# Nanobody substitutions against a Flavobacteriaceae HD domain-containing protein

Target, an HD domain-containing protein from Flavobacteriaceae: MTAMTIKSITRYCSEILQNDKCKNLPFHNFAHTQEVIDNVFLISNAIGLQPKEVDFIAIAACFHDTGFSETYEGHEEVSKRLAAQYLSKTNCSQTEIERVLSCIDATKMPQNPLNVYDKVLCDADLFHLGTTNYMYRNMLLRKEWELFCDTVMTDKEWHLLNIKFLEEYRFKTAYGKEVLEKGKQENLNKLKQLIRIR

Starting nanobody, numbered sequentially: QGQLVESGGGLVQPGGSLRLSCADAGDGFSVTSMAWYRQAPGKERELVARIRRDGGAYYADFVKGRFTISRDNAKSTLYLQMNSLKPEDTAMYYCARKKLRAYDYDGYYYWGQGTRVTVSA

Every structure here was predicted, and every binding outcome was inferred from those predictions without measurement.

## 1. R53Y/Y103T

With R53Y/Y103T, predicted affinity was far lower than for the starting design. Binder R53, in CDR2, had touched target V152. Binder Y103, in CDR3, had nestled among target F27, L126, L129, L141 and F165 and hydrogen-bonded to H128 and N138. Threonine probably could not fill that largely hydrophobic pocket, although the candidate could not be placed reliably.

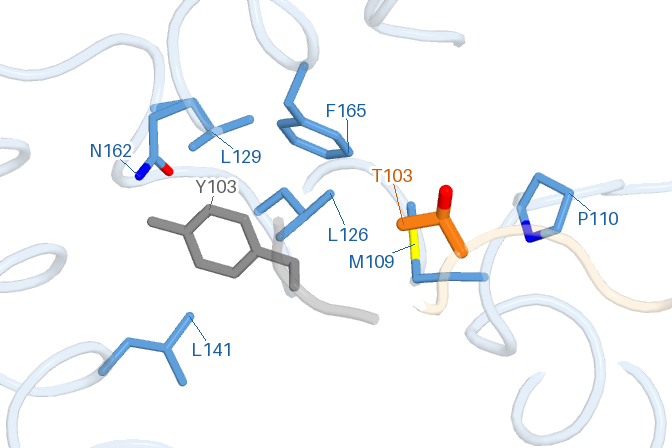
Y103T overlaid on the earlier pose near target L126, L129 and F165, with the old side chain gray, the new one orange and target residues blue. In every panel, a dashed line is a polar contact in that particular model; the description keeps to bonds found in a majority of the models.

## 2. R53L

R53L alone had a negative predicted effect. Leucine might seem a good partner for target V152, but the binding position became uncertain. Arginine's reach or charge therefore probably mattered beside this loop, which includes the acidic target D150.

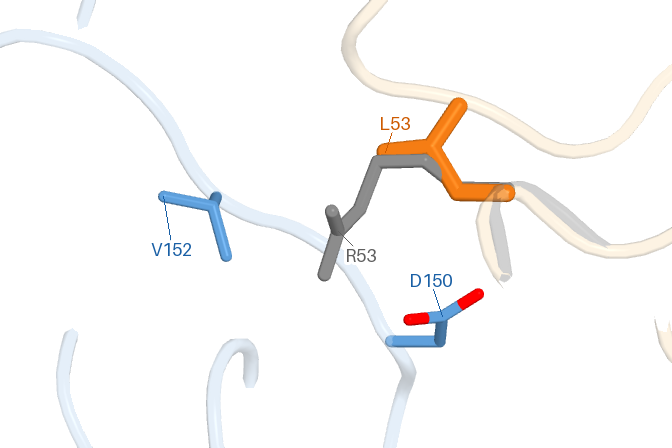
R53L overlaid on the earlier pose beside target D150 and V152.

## 3. R53Y/Y103H

R53Y/Y103H was less likely to bind, by the model, and gave no dependable pose. The drop was smaller than for candidate 1, which shared R53Y, suggesting that histidine's ring replaced tyrosine in the target pocket better than threonine did.

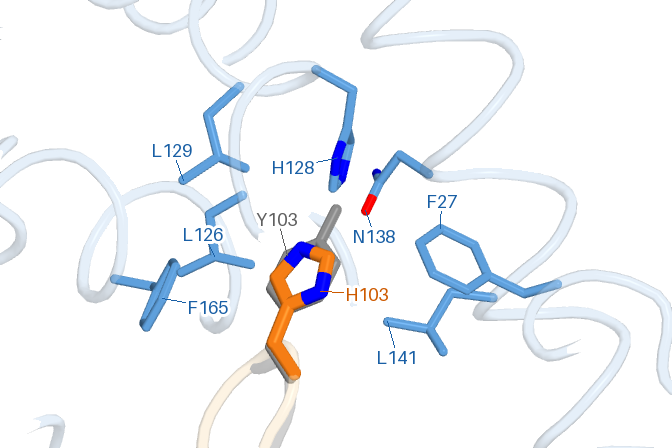
Y103H among target F27, H128, N138 and F165.

## 4. R52Q/Y103F/Y105D

R52Q/Y103F/Y105D had a strongly negative predicted effect. Binder R52 had formed a salt bridge with target D150, while binder Y105 had rested against target Y72, E73, W145 and C149. The new arrangement was unresolved, but removing a positive charge and adding a negative one plausibly suited this acidic surface poorly.

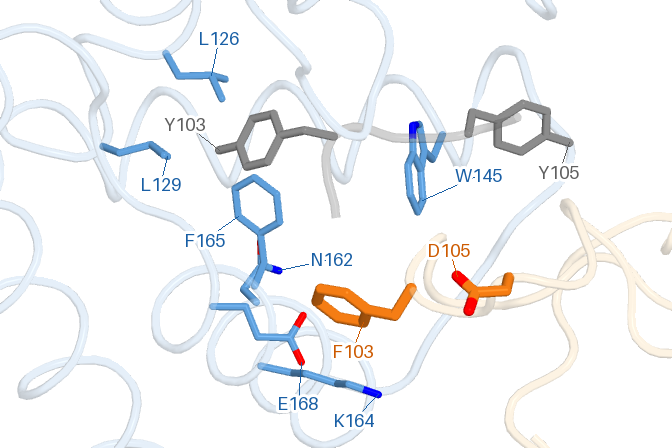
Y103F/Y105D overlaid on the earlier pose near target L126, W145 and F165.

## 5. Y103F/D104N

Predicted affinity was lower with Y103F/D104N. Phenylalanine lacks the hydroxyl with which binder Y103 could hydrogen-bond in the pocket, and asparagine neutralized binder D104, which had touched target M109. Either change could have mattered, and no trustworthy pose distinguished them.

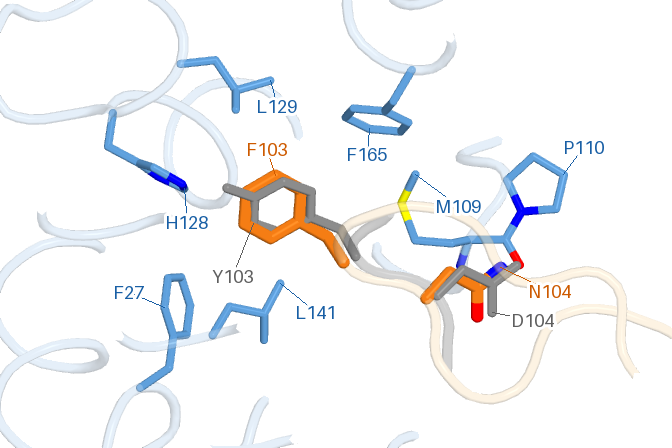
Y103F/D104N near target F27, M109, H128 and F165.

## 6. L100F/Y103W

L100F/Y103W lowered predicted affinity, leaving the starting design as the running best. Binder L100 had only grazed target W145, T151, M153 and L161. Enlarging both it and the pocket residue may have crowded CDR3, though the placement was too uncertain to tell.

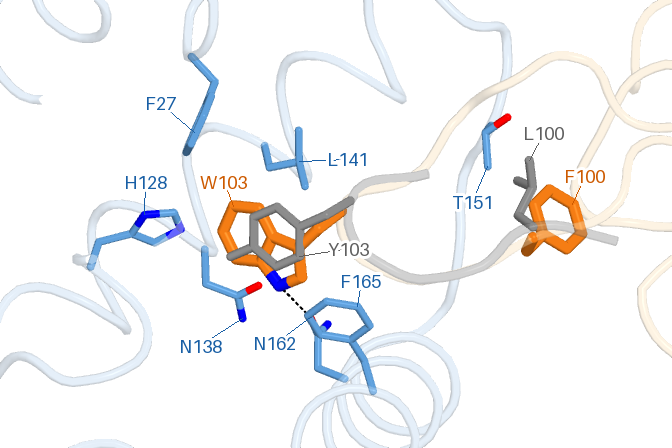
L100F/Y103W near target H128, L141, T151 and F165.

## 7. G28H/V31A

G28H/V31A raised predicted affinity and became the running best. In CDR1, binder H28 reached target E157, where glycine had made no lasting contact. Binder A31 exchanged valine's contact with target M153 for a backbone-to-backbone hydrogen bond with target V152. Binder T32 and L100 also engaged target T151, suggesting a closer fit along this loop.

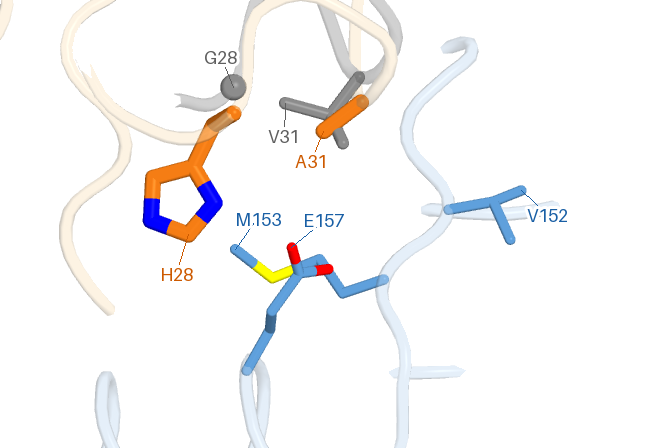
G28H/V31A beside target V152, M153 and E157.

## 8. Y58V/D106G

The predicted effect of Y58V/D106G was positive, and both substitutions were kept. Binder D106 had hydrogen-bonded to the backbone of target G74 but sat near the like-charged E76. Glycine removed that charge, and binder Y105 gained a backbone hydrogen bond to G74. Relief of repulsion is plausible, although Y58V, with no persistent contact before or after, may have contributed indirectly.

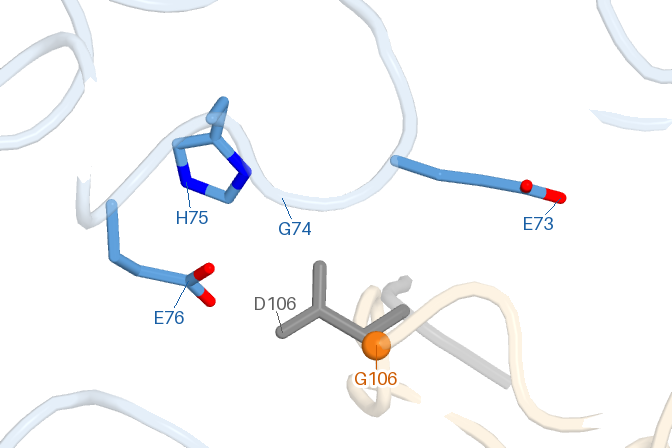
D106G beside target E73, G74, H75 and E76.

## 9. A31F/R52K/Y105N

By the model, A31F/R52K/Y105N was less likely to bind. Binder F31 added contacts with target M153 and E157, but binder K52 lacked arginine's salt bridge to target D150. Binder N105 lay against target W145 and C149 and bonded to T151, giving up tyrosine's contacts around Y72 and G74. The losses apparently outweighed the gains.

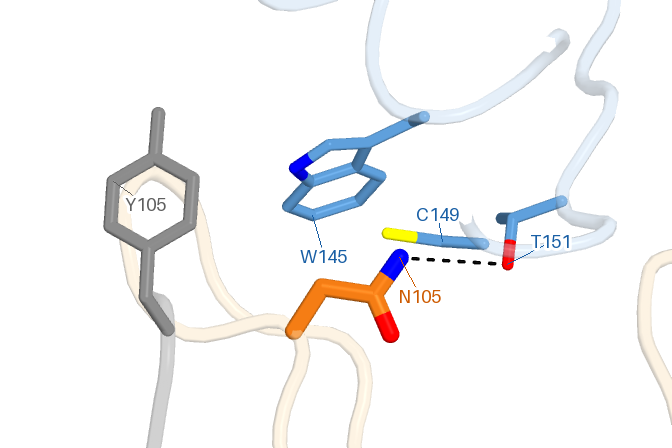
Y105N near target W145, C149 and T151, with the old binder overlaid on the new pose.

## 10. S33Y/R53L/R101M

S33Y/R53L/R101M gave much lower predicted affinity and no reliable placement. Binder S33 and R53 had both hydrogen-bonded to target D150, whereas binder R101 had only brushed target W145 and L161. Disruption around D150 would fit the earlier result for R53L alone.

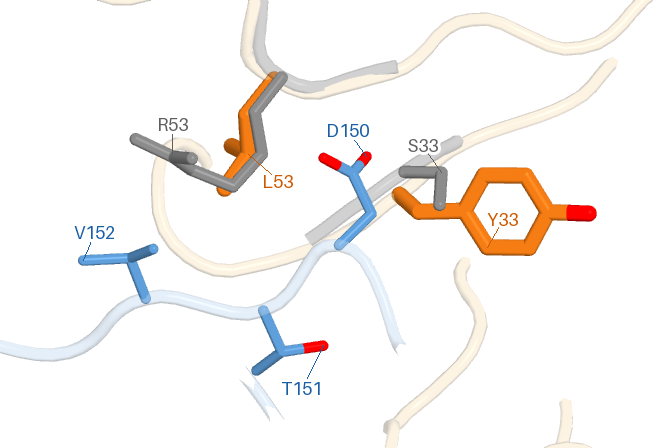
S33Y/R53L overlaid on the earlier pose beside target D150, T151 and V152.

## 11. S33K/R52H/K98Y

For S33K/R52H/K98Y, the predicted effect was strongly negative. Binder S33 and R52 had held target D150, and binder K98 had formed a salt bridge with target E73. Disturbing these polar contacts together may explain the result, but the new pose was indeterminate.

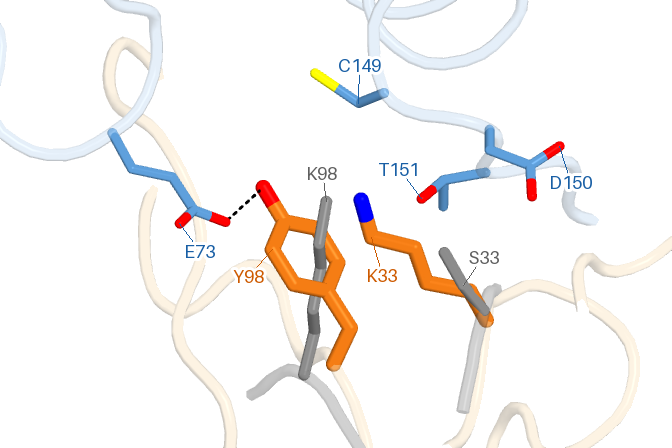
S33K/K98Y near target E73, C149, D150 and T151.

## 12. Y108S

Y108S was more likely to bind, by the model, and became the running best. Neither side chain at this CDR3 position made steady contact with the target, so direct contacts did not explain the gain. Binder L100 newly leaned on target W145, perhaps reflecting an adjustment of the loop.

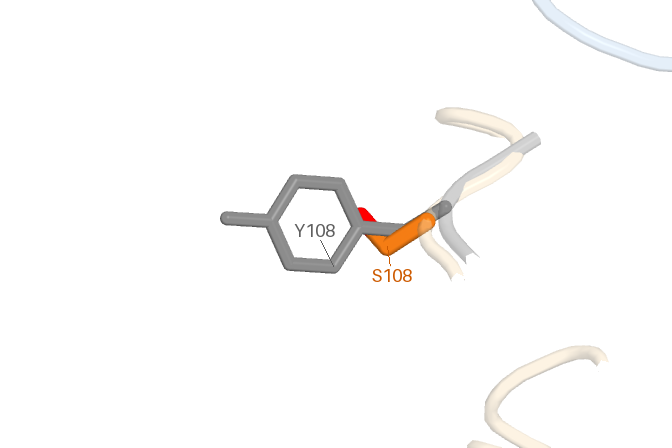
Y108S, with no target residue near enough to draw.

## 13. A31R/M34L/K98P

With A31R/M34L/K98P, predicted affinity was higher, and all three substitutions were carried forward. Binder R31 kept the backbone bond to target V152 and added a salt bridge to E157. Binder P98 gave up the bridge to target E73, while position 34 stayed out of contact. Among other shifts, binder H28 left target E157, and binder A102, Y103 and Y105 gained contacts with target L161, F27 and W145, respectively. The new charge pair or a stiffer CDR3 may have helped, but neither was isolated.

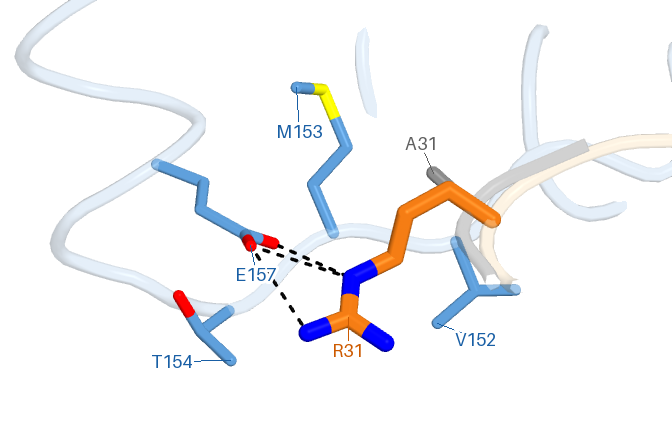
A31R beside target V152, M153, T154 and E157.

## 14. R53T/D104T/Y105H

R53T/D104T/Y105H had lower predicted affinity than the running best. Binder T53 still hydrogen-bonded to target D150 but lost the salt bridge and the V152 contact. Binder H105 lost target Y72 and the bond to the C149 backbone, while binder T104 still touched target M109. The shorter side chains at 53 and 105 probably spanned their sites less well.

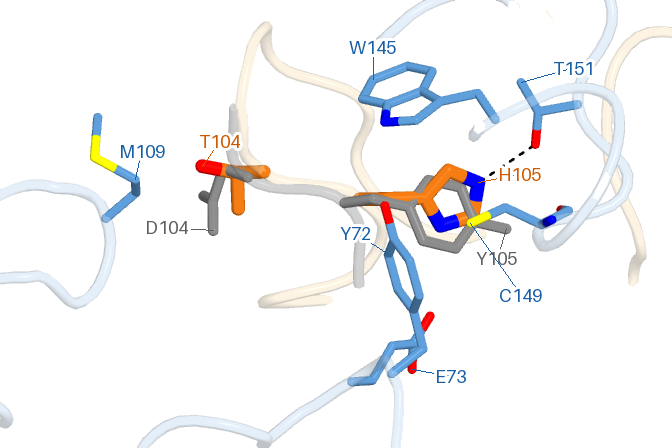
D104T/Y105H near target Y72, M109, W145 and T151.

## 15. S33R/D104L

The model made S33R/D104L far less likely to bind. Binder R33 traded serine's hydrogen bond with target D150 for a salt bridge with E73, binder L104 remained against target M109, and binder R53 gained a bond to the D150 backbone. These contacts did not explain so large a drop.

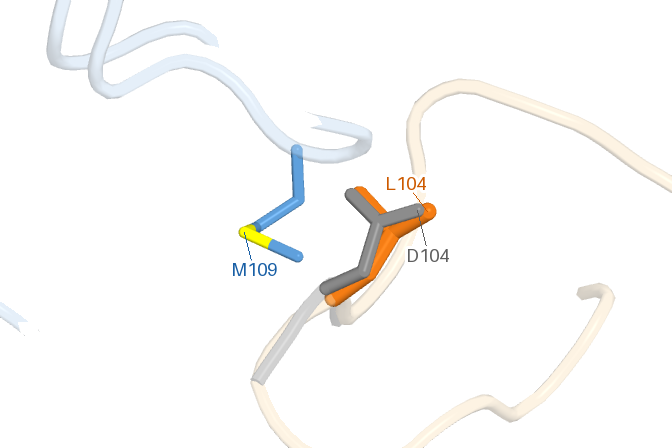
D104L beside target M109.

## 16. S33Y/D104E/Y105F

The predicted effect of S33Y/D104E/Y105F was negative. Binder Y33 bonded to target E73 instead of D150, and binder E104 still touched target M109. Binder F105 preserved the ring contacts but lost hydrogen bonds to target C149 and T151, suggesting a role for tyrosine's hydroxyl.

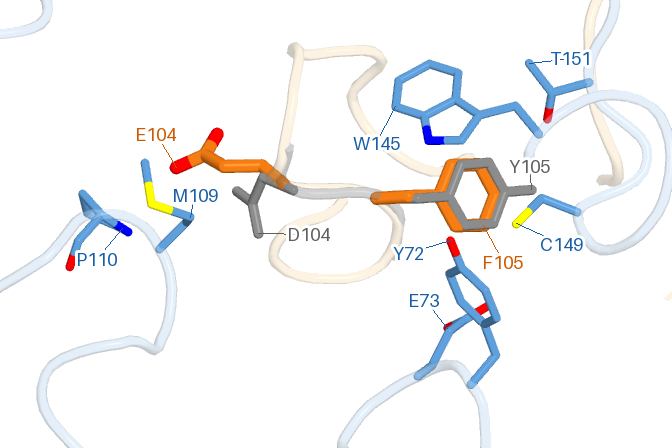
D104E/Y105F near target M109, W145, C149 and T151.

## 17. H28L/G106D/S108Y

H28L/G106D/S108Y lowered predicted affinity and was not kept. Binder L28 touched target E157 instead of M153. The restored D106 and Y108 made no lasting contacts, yet binder L100 left target W145, and binder Y105 and Y109 lost hydrogen bonds to target T151 and E73, respectively. The reversions may have unsettled CDR3.

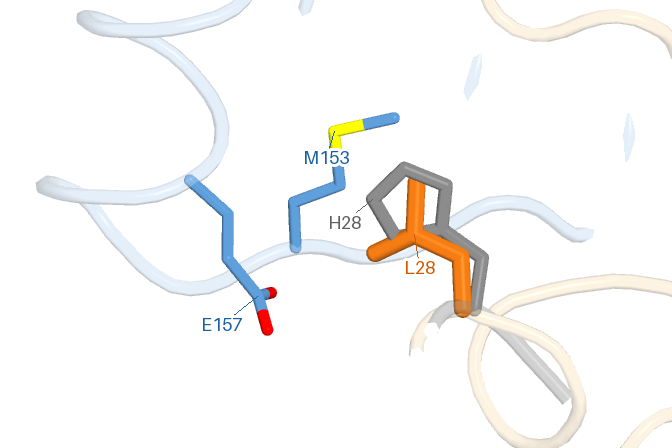
H28L beside target M153 and E157.

## The resulting design and what the predictions favor

Candidate 13 was the overall best, carrying G28H/V31R/M34L/Y58V/K98P/D106G/Y108S. Its predicted affinity was far higher than the starting design's, and its interface was modelled with moderate confidence.

Final sequence: QGQLVESGGGLVQPGGSLRLSCADAGDHFSRTSLAWYRQAPGKERELVARIRRDGGAVYADFVKGRFTISRDNAKSTLYLQMNSLKPEDTAMYYCARPKLRAYDYGGSYYWGQGTRVTVSA

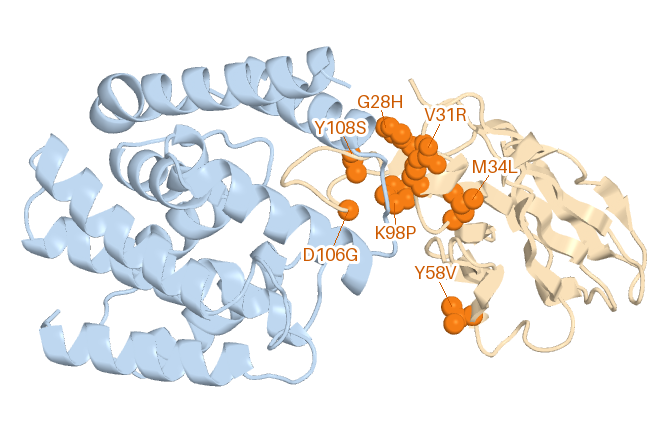
The final complex, with the target pale blue, the binder pale orange and side chains that differ from the start as orange spheres.

The predictions favor tyrosines at binder 103 and 105, where a ring combines with hydrogen bonding. Y103 occupied the pocket around target H128 and F165, and Y105 lay against target Y72, W145 and C149. They also favor a small polar serine at binder 33 and arginines at 52 and 53, all directed at target D150. Every candidate that altered any of these residues fared worse, although only R53L was tested alone.

Around this core, the predictions favor a backbone bond from binder 31 to target V152, with an arginine there reaching E157, and small residues at binder 106 and 108. They argue against bulk at binder 33, losing the arginines beside target D150, replacing either key tyrosine, and placing an acidic side chain near target E73 and E76.